The binder covers a patch of a GGDEF domain-containing protein where two helices lie beside a few strands and loops. This surface mixes aromatic and aliphatic side chains with several acidic ones.

Target sequence: MSDNPEFSHSPDFSHNGIRDDLTHSVAPPLFYLHVDRMIAGCMRNGHPFSLIDFTLPSDGTSQQVLDLAHSISLSMRKEDLCGRLGRYQFNVALGGDIRAGQELCKRVRASLLSEVTTHSAQWEKGESALDLFYRLDQLSEI

The starting design is a minibinder of 66 residues: MSYREEVEKKIEEMLEELPEWFSGIDFSLFTDEDIEEIGEKVEKYGFRAMVYIRRLYDKKAAAKKQ

Structure prediction before any mutation:
Amino acid sequence: MSDNPEFSHSPDFSHNGIRDDLTHSVAPPLFYLHVDRMIAGCMRNGHPFSLIDFTLPSDGTSQQVLDLAHSISLSMRKEDLCGRLGRYQFNVALGGDIRAGQELCKRVRASLLSEVTTHSAQWEKGESALDLFYRLDQLSEI
Amino acid sequence: MSYREEVEKKIEEMLEELPEWFSGIDFSLFTDEDIEEIGEKVEKYGFRAMVYIRRLYDKKAAAKKQ
Repeated sequence: MSDNPEFSHSPDFSHNGIRDDLTHSVAPPLFYLHVDRMIAGCMRNGHPFSLIDFTLPSDGTSQQVLDLAHSISLSMRKEDLCGRLGRYQFNVALGGDIRAGQELCKRVRASLLSEVTTHSAQWEKGESALDLFYRLDQLSEI
Repeated sequence: MSYREEVEKKIEEMLEELPEWFSGIDFSLFTDEDIEEIGEKVEKYGFRAMVYIRRLYDKKAAAKKQ
């Protein structure tokens, strides 16, 4: 029996600035900071960079959030970064192009029973991190 | 405390943790209607809403200078 009926269907979203309390994914402050660093690196070496959004339906459960976080963790490379930015939202910072991002989405979807919505945006040279997040948010209709 | 004050306080708390590219938002540029939408996005999207808020502020600031 759940400790609080109001939270039986809604996952908690809280963190310590470094790690998400529920999933141990990177917390938003650290995720945003690290994206800046990754873009700076990709600018120097010419490597592609992409952001991927994974969103669960608004009626998702804590278990579905945990399952998604686990699937992402198993599907991404060690140098990639996964942040939980909202109750139902994860972003992956991927050192790869849009095709690599699409392949990651396929691997994650293949390991899940629940529905997940995905969108991807590839960083374009000269774009700030904020510009890239904006394009991703427009694709996600935020 | 008013709804506006609640939303602004929550955003200020989030901003204390975030990179400088989210800083410098003057909430006086937001109408009550803007604040209502911002509050709804923060509730729905959490920290992901900060990109929306930054972009809305930039639009308001640009329009004021014209």

All structures here are computed, and each change in binding reflects how a structure prediction model rates the interface, with nothing measured. Each variant is made from, and compared with, the best design so far, called the template.

## Variant 1: R55→Y

What happens when R55→Y puts an aromatic ring in the binder's third helix?

The substitution is predicted to strengthen binding. The arginine forms a salt bridge with target D131 and rests against target Y134, while the tyrosine keeps only the Y134 contact. Pairing two rings may compensate for the lost charge pair, although contacts also shift elsewhere, including the loss of a backbone hydrogen bond from binder F47 to target Y32. This variant becomes the template.

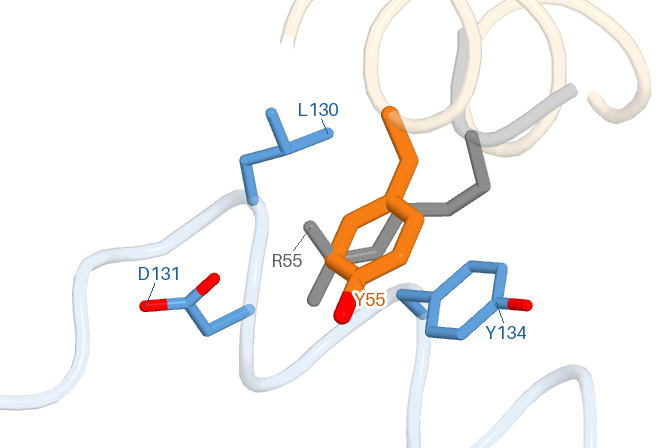
R55→Y is shown near target L130, D131 and Y134, with the old side chain gray, the new one orange and the target's residues blue. The close-ups each come from a single predicted structure, whose polar contacts are dashed; the text counts only contacts that most of the models share.

## Variant 2: R48→L

How does the complex respond to R48→L, also in the third helix?

The modelled interaction gets much weaker. Binder R48 forms salt bridges with target D53 and D137, hydrogen bonds to N91 and lies against I142. With leucine, the binder can no longer be placed reliably. A short, nonpolar side chain presumably leaves both aspartates without their partner. The template keeps R48.

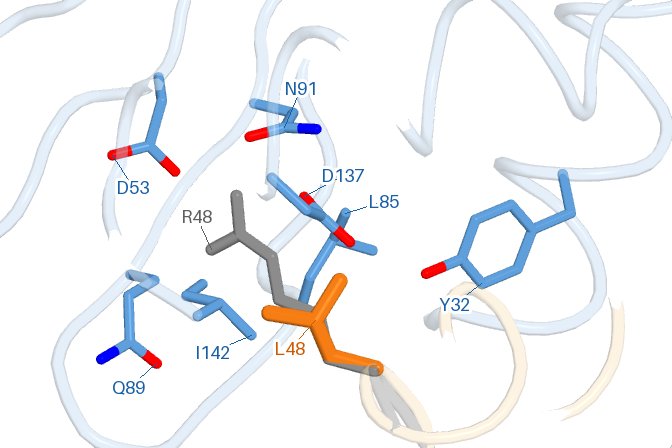
R48→L is overlaid on the template's pose, among target residues including D53, N91, D137 and I142.

## Variant 3: P19→F

What is the effect of P19→F in the binder's loop?

It is predicted to destabilize the complex greatly. The proline sits against Y32 and L33 on a target helix, and the variant has no dependable pose from which to read new contacts. Proline is compact and restricts the backbone, so replacing it may cost both a close fit and the shape of the loop. P19 stays.

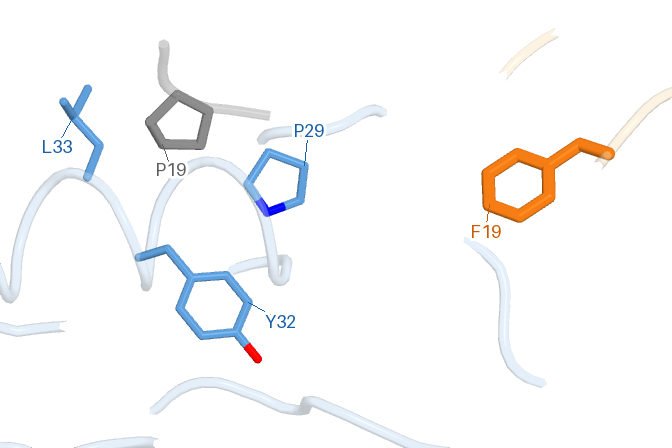
P19→F is overlaid on the template's pose beside target P29, Y32 and L33.

## Variant 4: P19→W/F22→I/R48→E

How does P19→W/F22→I/R48→E, with two loop changes and a charge reversal, compare with the template?

It is expected to be a far weaker binder. In the template, binder P19 and F22 both meet target Y32, and binder R48 pairs with target D53 and D137. The variant's position on the target is uncertain. Glutamate would probably repel those aspartates, but the loss cannot be divided among the three substitutions. None is kept.

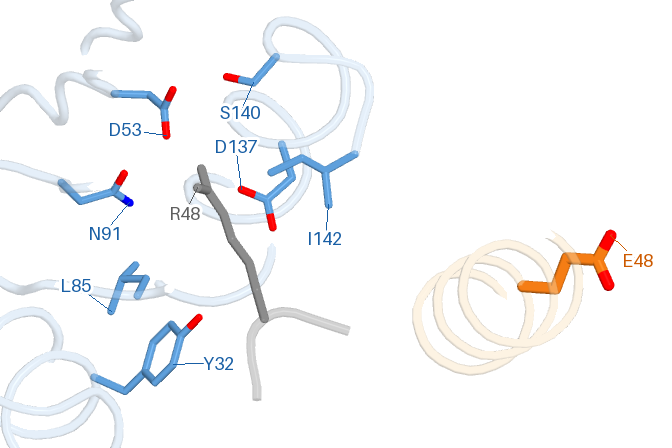
R48→E is overlaid on the template's pose, with target D53, N91, D137 and S140 among its neighbours.

## Variant 5: L18→Y

What does L18→Y, an exchange of aliphatic for aromatic in the loop, do to the design?

The calculation strongly disfavors it. Binder L18 leans on target P29, whereas the tyrosine variant yields no trustworthy arrangement of the two chains. One plausible reading is that a rigid ring with a polar tip fits poorly where leucine meets the target helix. The template is unchanged.

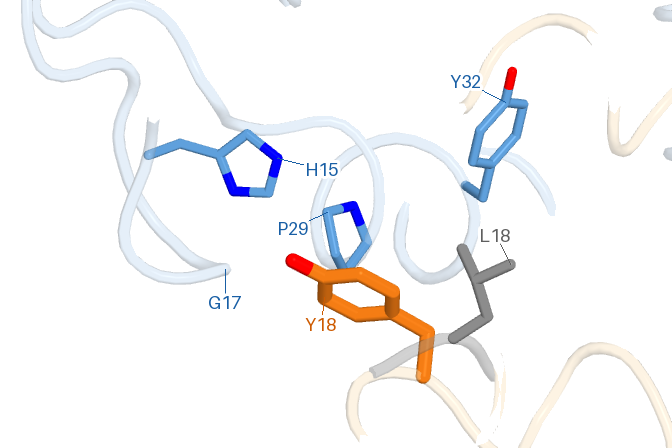
L18→Y is overlaid on the template's pose near target H15, G17, P29 and Y32.

## Variant 6: P19→D

How does a small, charged residue fare in the loop, as in P19→D?

This substitution is predicted to weaken binding sharply. No reliable pose emerges to show what replaces the proline's contacts with target Y32 and L33. Since aspartate and phenylalanine both do badly, excess bulk cannot be the whole explanation. The position seems to depend on proline's own shape or backbone constraint, and the template retains it.

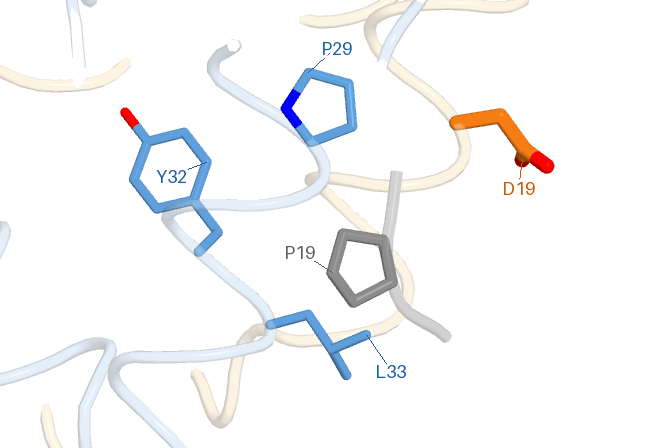
P19→D is overlaid on the template's pose next to target P29, Y32 and L33.

## Variant 7: W21→M

What follows when W21→M swaps a large ring in the loop for a flexible chain?

The modelled interaction gets stronger. The tryptophan touches target Y32, A129, L130 and F133. Methionine keeps Y32 and F133, gives up the other two and reaches target D36. It may adapt more easily to the space between the two target helices while remaining hydrophobic. M21 enters the template.

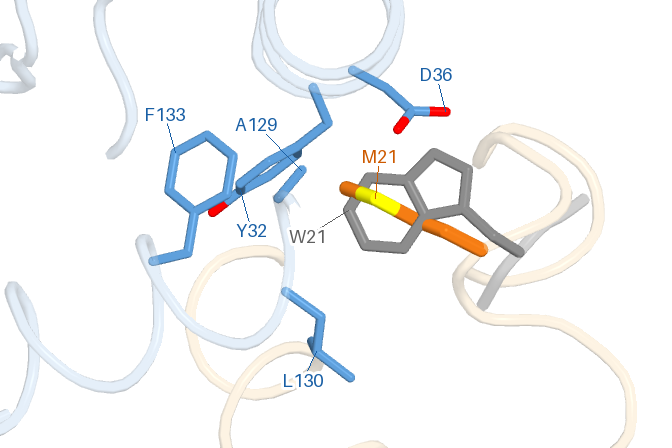
W21→M is shown with target Y32, D36, A129, L130 and F133.

## Variant 8: K41→Q

What comes of K41→Q, which removes a charge from the binder's second helix?

The variant is expected to be a weaker binder. The lysine only grazes target I142, and glutamine makes no consistent contact, so direct packing explains little. A positive charge may be useful at longer range near this acidic part of the target. K41 remains.

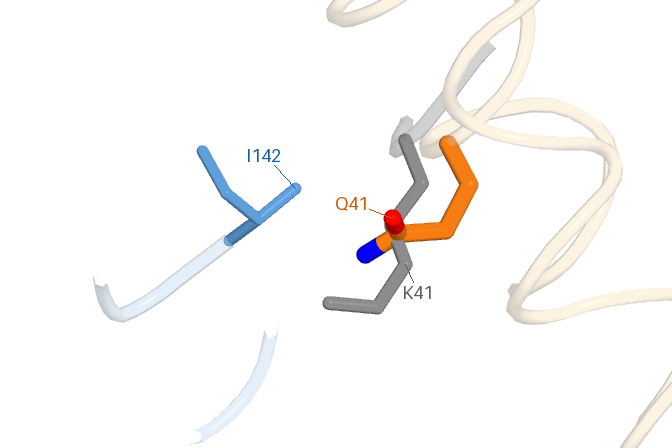
K41→Q is shown with target I142.

## Variant 9: R54→M/Y55→G/D58→H

How does the calculation treat R54→M/Y55→G/D58→H, all in the third helix?

It disfavors the combination. Methionine rests on target L130 as the arginine does, and binder position 58 only brushes L130 with either residue. Glycine loses most of the tyrosine's contact with target Y134, although binder K59 gains a hydrogen bond to that residue and binder F22 reaches target L130. Lost packing, glycine's poor helix propensity and the missing charge at binder position 54 could each contribute. All three substitutions are dropped.

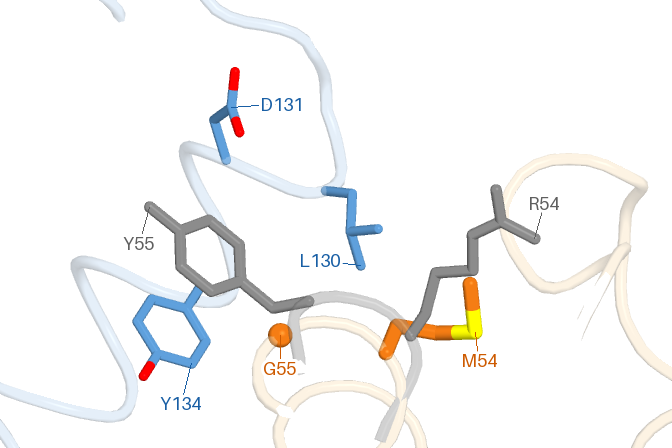
R54→M and Y55→G are shown beside target L130, D131 and Y134.

## Variant 10: K41→I

What happens with K41→I, a branched, nonpolar residue in the second helix?

Binding is predicted to become much weaker. Isoleucine has no lasting contact in place of the lysine's faint one with target I142. In the binder's loop, M21 trades target F133 for L130, while L18 and F22 gain contacts. These shifts do not clearly account for so large a loss. Both replacements of K41 remove its charge, and isoleucine may also suit the helix less well. The template keeps lysine.

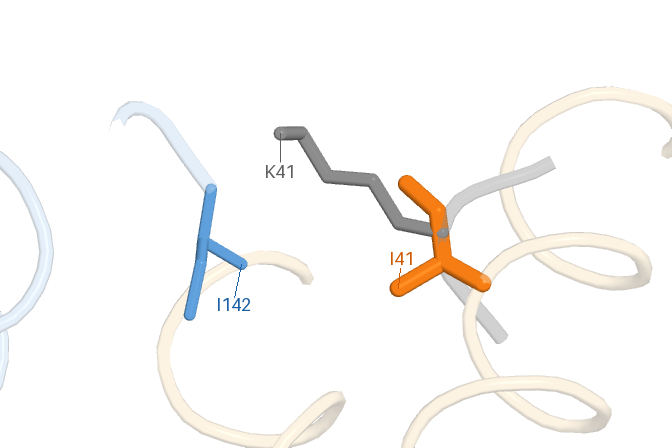
K41→I is shown with target I142.

## Variant 11: R54→E

What does reversing a charge in the third helix with R54→E do?

It is predicted to destabilize the complex severely. Both side chains lie against target L130, and the binder's loop even gains contacts, so packing does not reveal the cause. Electrostatics is a reasonable guess, because the facing target helix carries D131 and D137, which could repel a glutamate. R54 stays.

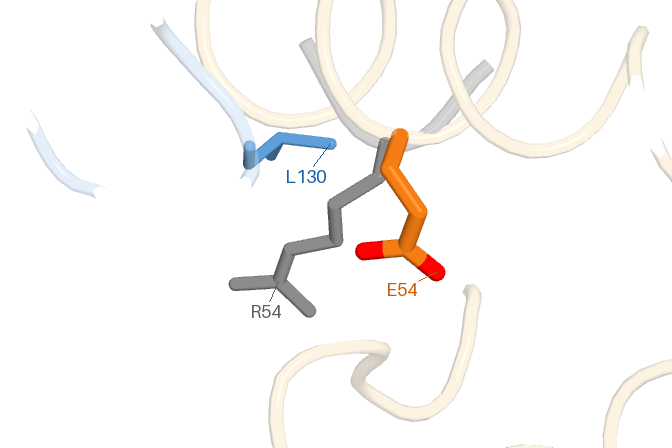
R54→E is shown against target L130.

## Variant 12: Y55→K

How does Y55→K, which returns a positive charge to this position, affect the design?

The variant is expected to be a stronger binder. Lysine preserves the tyrosine's contact with target Y134, adds one with L130 and forms a salt bridge with D131. Binder M21 also picks up target A129 and L130. The starting arginine makes the same salt bridge yet is less favored than tyrosine, so the added packing may matter more than the charge. K55 is carried forward.

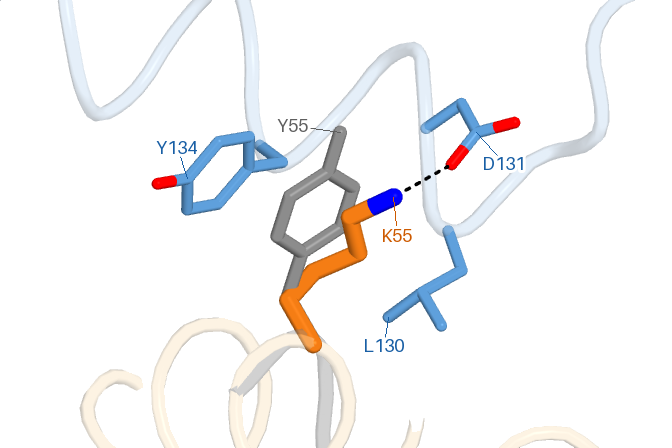
Y55→K is shown with target L130, D131 and Y134.

## Variant 13: E17→G/L18→M/F47→Y

What is the result of E17→G/L18→M/F47→Y, which alters both the loop and the third helix?

Together these substitutions are predicted to stabilize the complex. Glycine gives up most of the glutamate's contact with target P29, while methionine keeps the leucine's contact with P29 and adds target Y32.

At binder position 47, tyrosine still meets target H15 and P28 and exchanges P29 for F13. It also hydrogen bonds to target H15, and its backbone bonds to that of target L85. Next door, binder R48 gains a hydrogen bond to target S140. Tyrosine's hydroxyl plausibly suits a histidine neighbour, but no variant separates the three changes. All join the template.

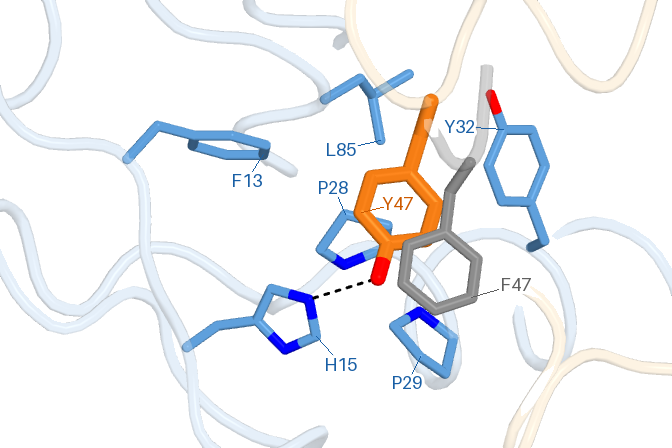
F47→Y is shown among target F13, H15, P28, P29, Y32 and L85.

## Variant 14: F22→L/R48→L/R54→L

How does the design respond to the three leucines of F22→L/R48→L/R54→L?

The modelled interaction becomes far weaker. In the template, binder F22 touches target Y32, binder R54 touches target L130, and binder R48 bridges target D53 and D137. The variant cannot be positioned with any certainty. R48→L alone has a similar effect on an earlier template and may be sufficient here, which leaves the roles of the other two unresolved. None is adopted.

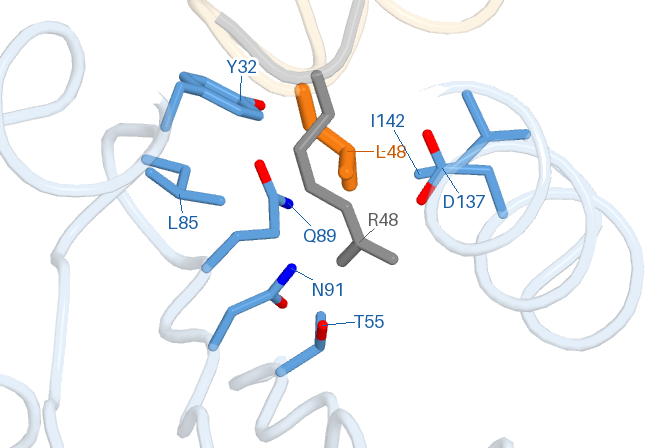
R48→L is overlaid on the template's pose, near target residues including L85, Q89, N91 and D137.

## Variant 15: Y45→E

What does Y45→E in the second helix do to the complex?

It is predicted to weaken binding. The tyrosine lies against target I142, whereas glutamate only skims target L85, G86 and Q89. Binder R48 also loses packing against target D53, L85 and I142, while gaining some against D137. The ring may help to seat that arginine, and another negative charge probably suits this surface poorly. Y45 is retained.

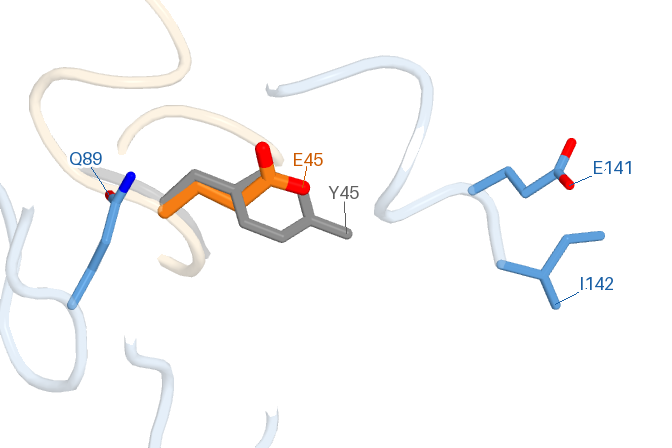
Y45→E is shown near target Q89, E141 and I142.

## Variant 16: K55→F

How does K55→F, an aromatic ring in place of a charge, compare with the template?

Predicted binding is essentially unchanged. Phenylalanine loses the salt bridge to target D131 but keeps the contacts with L130 and Y134, and binder R48 gains a hydrogen bond to target Q89. This supports the inference that covering L130 and Y134 counts for more here than pairing charges. The template keeps K55.

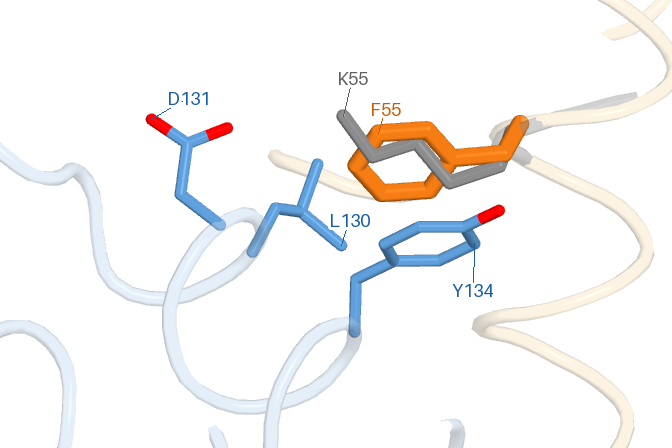
K55→F is shown with target L130, D131 and Y134.

## What the target asks of a binder

The best design is variant 13, which differs from the start by E17→G/L18→M/W21→M/F47→Y/R55→K. It is expected to be a much stronger binder than the starting design, and its interface is modelled with confidence.

Its sequence is: MSYREEVEKKIEEMLEGMPEMFSGIDFSLFTDEDIEEIGEKVEKYGYRAMVYIRKLYDKKAAAKKQ

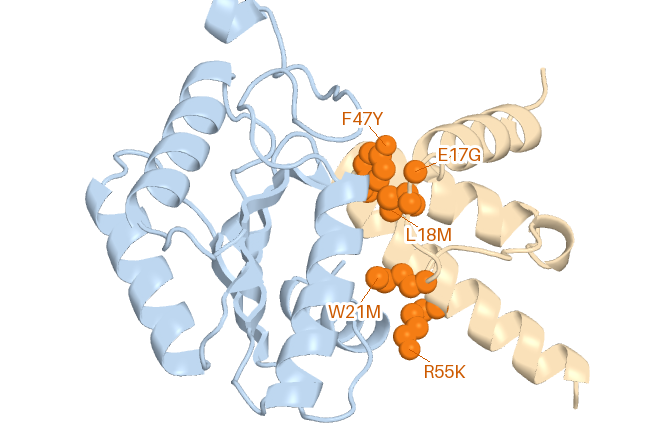
The whole final complex is shown with the target pale blue, the binder pale orange and the side chains that differ from the start as orange spheres.

The predictions favor a third helix with arginine at binder position 48, where it pairs with target D53 and D137. Beside it, an aromatic residue at 47 covers target H15 and P28, with tyrosine favored as part of a combined change. Binder V51 meets target F133 and Y134, though no variant tests it. Binder position 55 does best with a side chain that spans target L130 and Y134, and lysine and phenylalanine serve about equally. In the second helix, tyrosine at 45, against target I142, is preferred to glutamate.

In the binder's loop, the calculation favors compact or flexible hydrophobic residues around target Y32: proline at 19, methionine over tryptophan at 21, and leucine or methionine at 18. Binder F22 also contacts Y32 but is never changed alone.

The predictions argue against replacing binder P19 or R48, putting tyrosine at 18, or exchanging K41 for glutamine or isoleucine. They also disfavor glutamate at 45 or 54, which suggests keeping added negative charge away from this acidic face of the target.